# Reshaping a minibinder for a Pseudomonas protein

Our target is an RNA polymerase alpha subunit C-terminal domain-containing protein from Pseudomonas.

Target sequence: MKPEFRIREVTRYVITKYDDRGTHPVAQVDNRESAEQIVSALAAQAAGNSSVLNTPIDDLKFSTRTRNNLVATCGFSTVGDLTTINQAALLGKHRVGVETLREVLQFLNDRGIAHNLGTL

Starting binder: DKNKEKLFLDIFAKSDDFLEVTIYKDGKKKEEMEFLLGTFLIALKIYKKNHNITFRLTSSSDVSEKEKKSIKELIEKALKKPIQ

The predicted pose of the binder on its target:
């Protein structure tokens, strides 16, 4: 049997987040239904997260040490502020250690909030 | 759930925040996807509603074993059923 050579078209759906900082691809899938479901879930979470991002850090259930580190030492006010700093910058703050980083990562990851803190 | 279809996810962590995912159903490749980690965790919650999910996690050499373990724990947490 002789070999055959064929061209296959591949369609990809790039899910892109639009916000004040521009456009950010967050996923790429090859099925439109999957893309639509993911977009719907991201939109629902962002609507809930819009309220959460404006939440004062003092209202959260962080440990007293972590709350003091974030508010008094780092000068952060809201959950949204936590998404603006990278790991090195956070850990470089006076008396801010791995326990504060762990609590913040757990909070943000549990809620699917995008951030720049990497992992532990 | 015993009535849910099974999916196998072959997950490759290209970095500590970027995943390449291949979905298999009945041993056949069905989809290829790429995600930021946080987006993937949201997608998993969607997929687990109708599927029993198993997975394999591998990683690039640029991802430390500590980072790989953290990613694995997040995936496992996202797949756990809520308490009744």

Every structure and binding outcome we discuss comes from computation rather than experiment.

## 1. Positions 35 and 45

We begin with tyrosine in place of Phe35, on the binder's third strand, and serine in place of Lys45, on its first helix. Our reference, the starting design, has no reliable docked position, so its contacts are unknown. Carrying this pair, the binder is predicted to interact more weakly than the reference. The mutant cannot be placed reliably either, leaving the cause open.

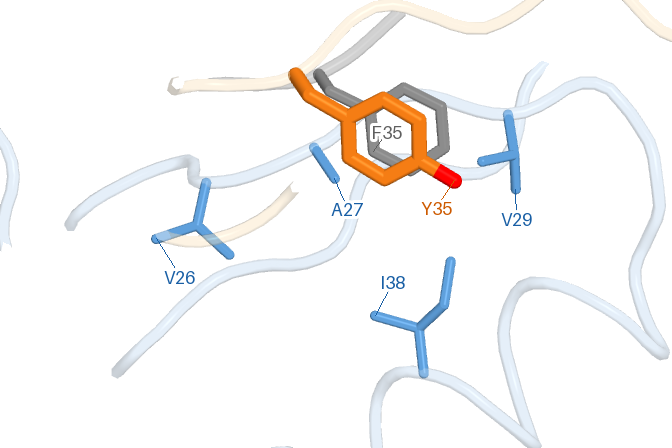
Tyrosine (orange) in place of Phe35 (gray), with target Val26, Ala27, Val29 and Ile38 (blue). Only one of the repeated predictions is pictured each time, with dashes for its possible hydrogen bonds; the text counts only contacts that most of the models share.

## 2. Positions 16, 47 and 51

Next come proline in place of Asp16 and glycine in place of His51, both in loops, with phenylalanine in place of first-helix Tyr47. This mutant behaves in the model as a compromised binder. We have no trustworthy contacts to explain why.

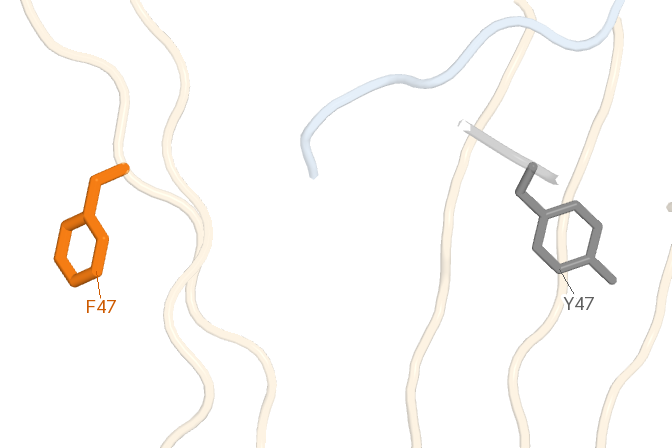
Phenylalanine in place of Tyr47, with the old binder overlaid and no target residue nearby.

## 3. Positions 32 and 35

If the third strand takes asparagine in place of Glu32 and glutamine in place of Phe35, the predicted verdict is impairment. Docking remains uncertain, so blaming the lost aromatic ring would be a guess.

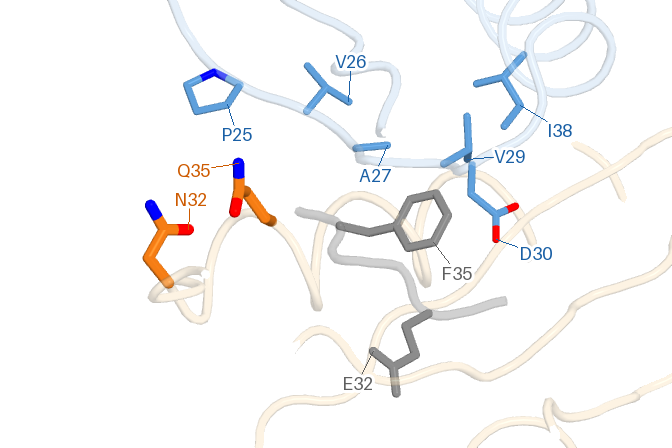
Asparagine in place of Glu32 and glutamine in place of Phe35, with target Val26, Val29, Asp30 and Ile38.

## 4. Positions 36, 42 and 77

Now take tryptophan in place of third-strand Leu36, glutamine in place of first-helix Ile42 and arginine in place of second-helix Lys77. Applied together, they yield a looser predicted binder, again without a dependable complex to inspect.

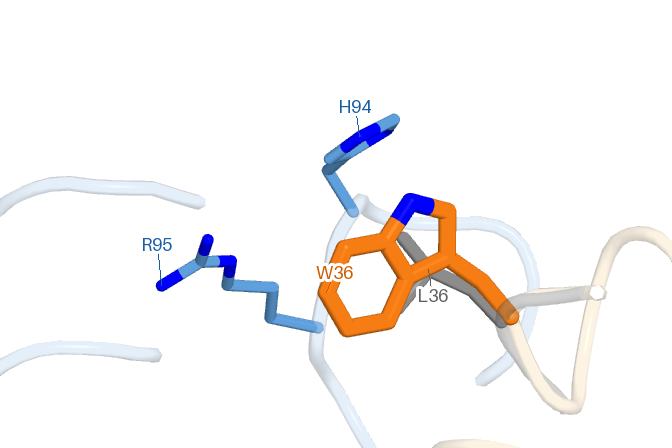
Tryptophan in place of Leu36, with the old binder overlaid, near target His94 and Arg95.

## 5. Positions 34 and 42

Carrying alanine in place of third-strand Glu34 and leucine in place of Ile42, the binder forms a modelled interaction that roughly matches the reference's. Its placement stays unresolved, and we keep neither substitution.

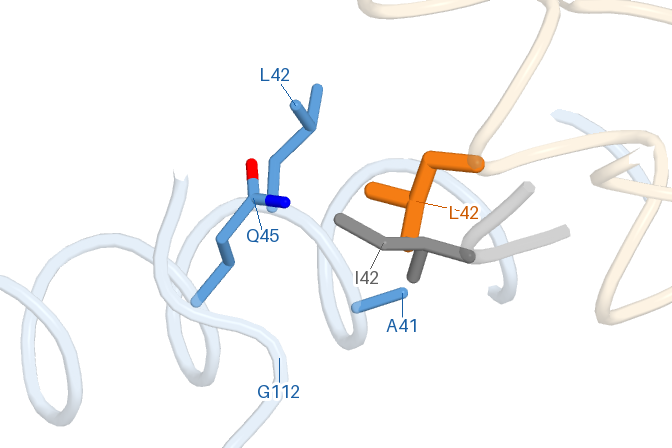
Leucine in place of Ile42, with target Ala41, Leu42, Gln45 and Gly112.

## 6. Positions 34 and 74

The mutant with threonine in place of both Glu34 and second-helix Leu74 behaves in prediction much like the reference, which stays. Binder Thr34 makes a backbone hydrogen bond with the backbone of target Gln28, while Thr74 finds no lasting partner. This suggests that the two proteins can pair strand to strand.

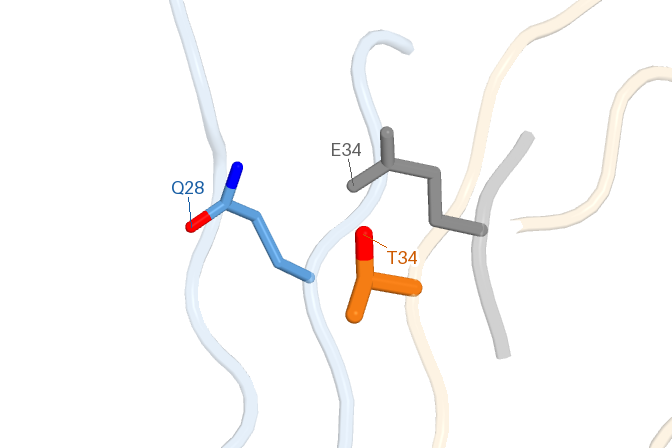
Threonine in place of Glu34, with target Gln28.

## 7. Positions 33 and 46

If we introduce phenylalanine in place of third-strand Met33 and tyrosine in place of first-helix Ile46, binding is expected to suffer. Both add aromatic bulk, but no credible pose shows whether that matters.

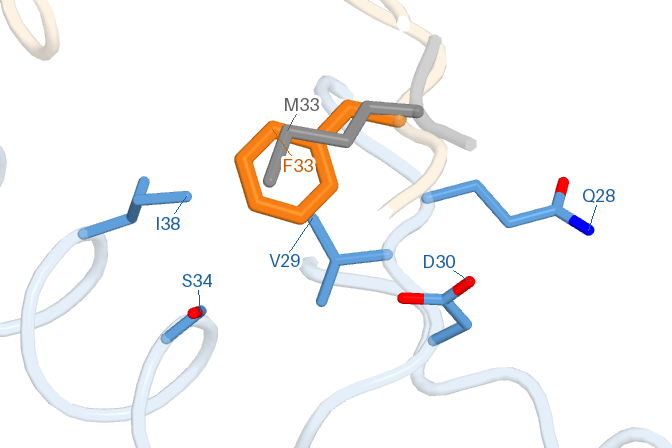
Phenylalanine in place of Met33, with target Gln28, Val29, Asp30, Ser34 and Ile38.

## 8. Positions 34, 36 and 74

Lysine in place of Glu34, serine in place of Leu36 and tyrosine in place of Leu74 yield a binder computed to be about equivalent to the reference. Neither design docks convincingly, so the tie says little about tolerance, and the reference stands.

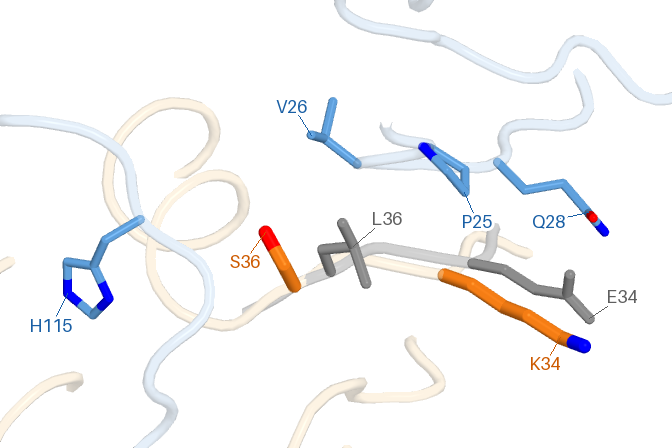
Lysine in place of Glu34 and serine in place of Leu36, with target Pro25, Val26, Gln28 and His115.

## 9. Positions 30 and 35

Carrying arginine in place of Lys30 and tyrosine in place of Phe35, both on the third strand, the binder has a weaker predicted interaction than the reference. Its position is too uncertain to supply a reason.

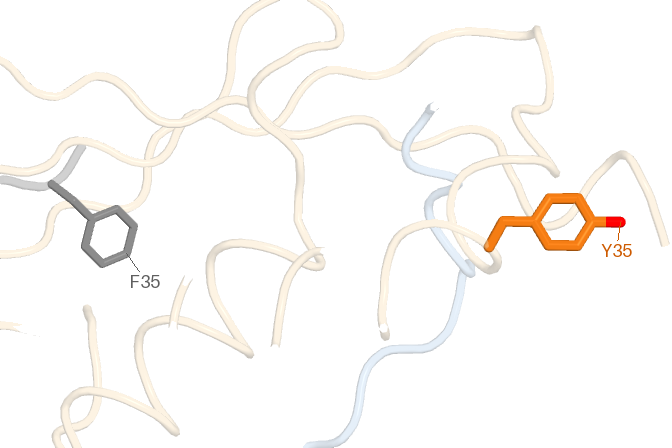
Tyrosine in place of Phe35, with the old binder overlaid and no target residue within range.

## 10. Positions 35 and 47

Here tyrosine in place of Phe35 accompanies lysine in place of Tyr47. The mutant behaves as a poorer binder in the calculation, still without settled contacts. Tyr35 has now fared worse with three different companions, so its hydroxyl may be unwelcome, although we have not seen it alone.

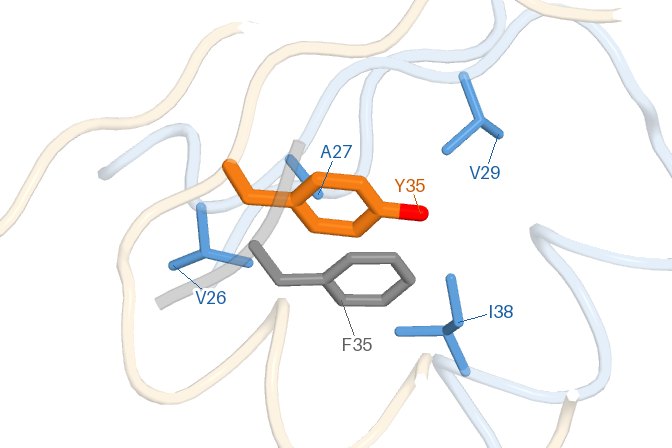
Tyrosine in place of Phe35, with target Val26, Ala27, Val29 and Ile38.

## 11. Positions 32 and 36

If we put arginine in place of Glu32 and phenylalanine in place of Leu36, the predicted verdict is essentially no change. No clear binding mode emerges, and we retain the starting design.

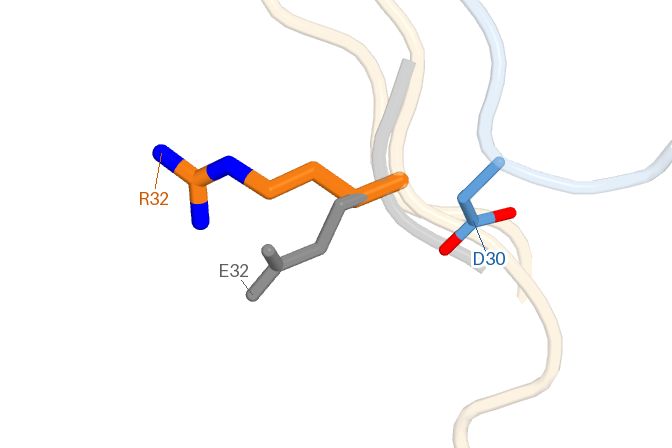
Arginine in place of Glu32, with target Asp30.

## 12. Positions 31 and 43

Lysine in place of third-strand Glu31, applied with serine in place of first-helix Ala43, yields looser modelled binding. Without a reliable pose, we cannot trace this to either the reversed charge or the added hydroxyl.

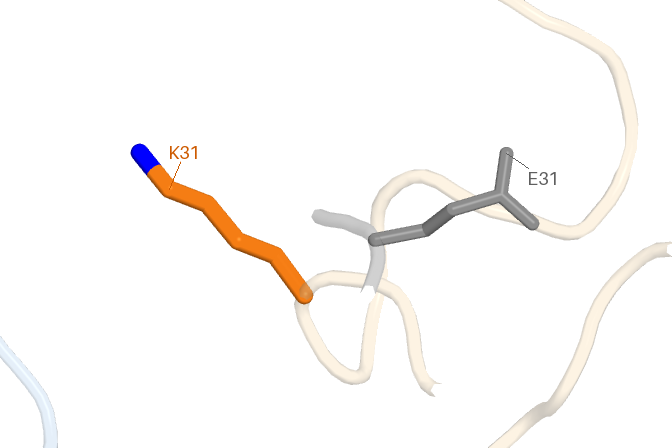
Lysine in place of Glu31, with the old binder overlaid and no target residue close by.

## 13. Positions 32, 34 and 38

Now consider arginine in place of Glu32, with serine in place of both Glu34 and first-helix Gly38. Carrying these, the binder forms a stronger predicted interaction and becomes our reference.

Binder Arg32 grazes target Gln28, Val29 and Asp30. Ser34 pairs its backbone with that of target Gln28, and Ser38 brushes target Ala114 and His115. Shedding two negative charges may ease the strand's approach to Asp30. Yet Arg32 and that backbone bond each appeared earlier without a gain, so the credit stays with the combination.

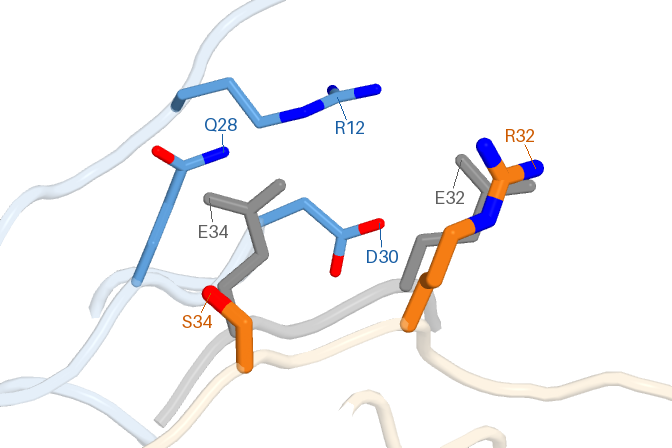
Arginine in place of Glu32 and serine in place of Glu34, with target Arg12, Gln28 and Asp30.

## 14. Positions 31, 34 and 47

We try tyrosine in place of Glu31 and glycine in place of both binder Ser34 and Tyr47. Glu31 rests against target Asn31 and hydrogen-bonds to the target's own Ser34, despite the like-charged Asp30 nearby. Binder Ser34 pairs with target Gln28, and Tyr47 skims target Ile38.

This mutant behaves in prediction as a severely compromised binder. The defined pose disappears, perhaps because the glutamate's hydrogen bond is lost while glycines loosen both strand and helix.

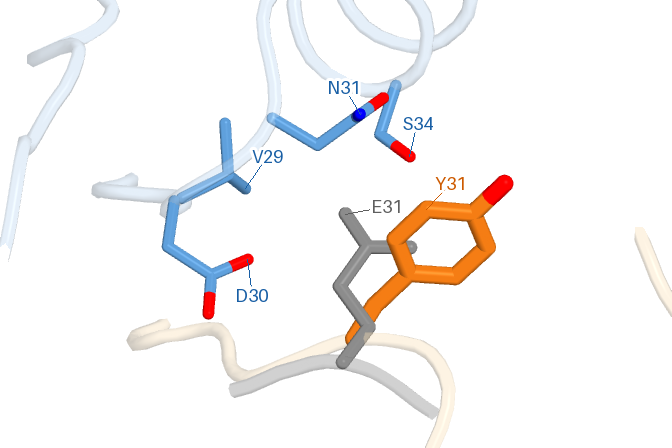
Tyrosine in place of Glu31, with target Val29, Asp30, Asn31 and Ser34.

## 15. Positions 31 and 36

Next is isoleucine in place of both Glu31, the partner of target Ser34, and Leu36, which lies against target Val26 and bonds to it backbone to backbone. If both are introduced, the computed verdict is impairment. Docking again becomes uncertain. Isoleucine's side chain cannot replace the glutamate's hydrogen bond, though altered packing at position 36 could also be responsible.

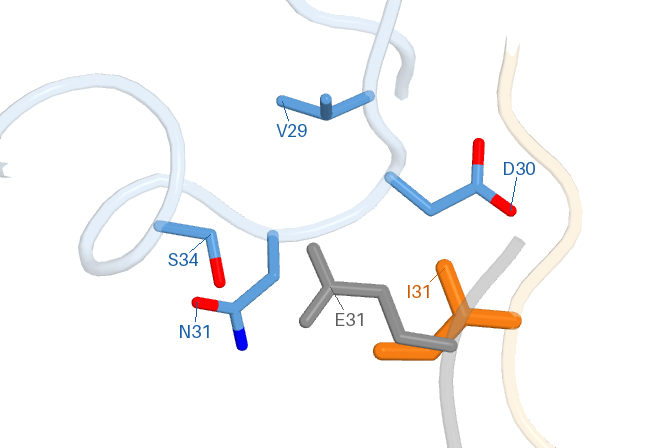
Isoleucine in place of Glu31, with target Val29, Asp30, Asn31 and Ser34.

## 16. Positions 16 and 32

Take glutamate in place of Asp16, whose backbone hydrogen-bonds to target Thr119, and aspartate in place of Arg32, which lightly touches target Gln28 through Asp30. Together they yield predicted binding about equal to the reference's, and neither is kept.

Glu16 has no steady partner. Asp32 bonds through its backbone to target Asp30 but brings like charges together. Binder Glu31 escapes its own repulsion and gains bonds to the target backbone, while binder Leu74 and Lys77 lose contact with target Asn109 and Asp110, respectively. These gains and losses plausibly cancel.

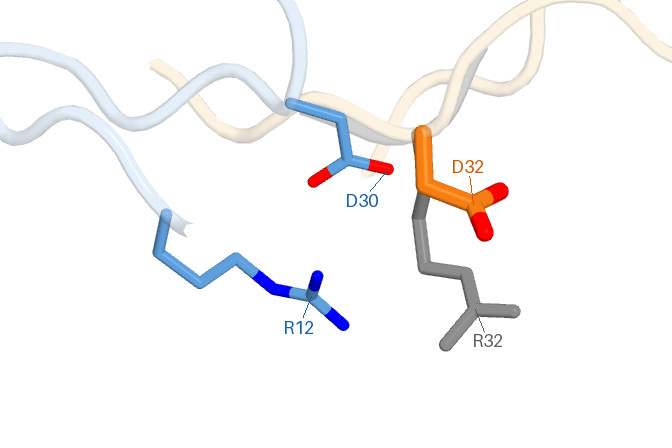
Aspartate in place of Arg32, with target Arg12 and Asp30.

## 17. Positions 16 and 17

In the same loop, we put glutamine in place of Asp16, the partner of target Thr119, and asparagine in place of Asp17, which just reaches target Gly118. Carrying both, the binder is predicted to interact far more strongly and becomes the reference.

Gln16 hydrogen-bonds to the target backbone at Leu117 and Thr119, and Asn17 bonds to target Asn116 and Gly118. Binder Leu37 also settles against target Gly118 and Thr119, and Ser38 against target Ala114. Amides can donate hydrogen bonds as well as accept them, which charged carboxylates cannot. That may explain why this pair suits the target's loop where the glutamate mutant offered no gain.

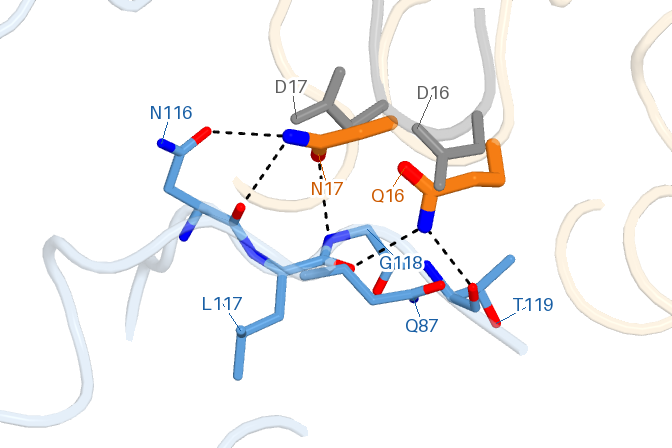
Glutamine in place of Asp16 and asparagine in place of Asp17, with target Asn116, Leu117, Gly118 and Thr119.

## 18. Positions 33 and 51

Here we have tryptophan in place of Met33, which leans on target Val29, and lysine in place of His51, which has no persistent target contact. Applied to the reference, they yield a tighter predicted binder, and we keep both.

Trp33 spans target Val29 and Ile38, while Lys51 remains unengaged. Binder Phe35 gains contact with target Val29, and Ala43 with target Ile38. However, binder Ile42 and Ile46 leave target Ala41, and Glu31 again nears target Asp30. The broad indole may cover this hydrophobic patch better. Phenylalanine here belonged to a weaker predicted mutant in a different background, so we cannot assume any ring will do.

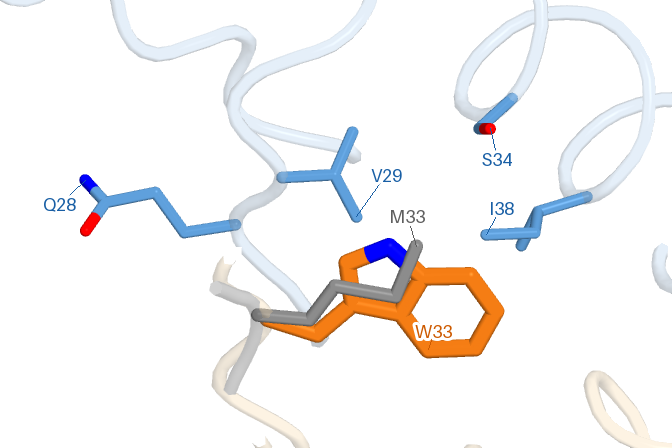
Tryptophan in place of Met33, with target Gln28, Val29, Ser34 and Ile38.

## What this target asks of a binder

Mutant 18 is our best design, predicted to bind far better than the start. It carries Gln16, Asn17, Arg32, Trp33, Ser34, Ser38 and Lys51.

Final binder: DKNKEKLFLDIFAKSQNFLEVTIYKDGKKKERWSFLLSTFLIALKIYKKNKNITFRLTSSSDVSEKEKKSIKELIEKALKKPIQ

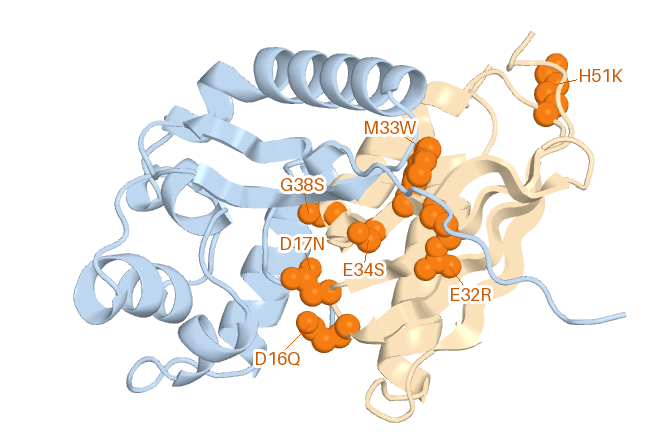
The final complex, with the target pale blue, the binder pale orange and substituted side chains as orange spheres.

The predictions favor a binder strand whose backbone at positions 32, 34 and 36 pairs with target Asp30, Gln28 and Val26. Alongside it, they favor large hydrophobic side chains at 33 and 35 over target Val29 and Ile38, with binder Thr39, Ile42, Ala43 and Ile46 against the target's helix. For the target loop from Ala114 to Thr119, they favor neutral amides at 16 and 17, supported by a hydrophobic Leu37 and a small, polar Ser38.

They argue against keeping acids at both 16 and 17, making Phe35 more polar, or replacing Glu31 or Tyr47. Because every mutant combines substitutions, each of these preferences remains an inference.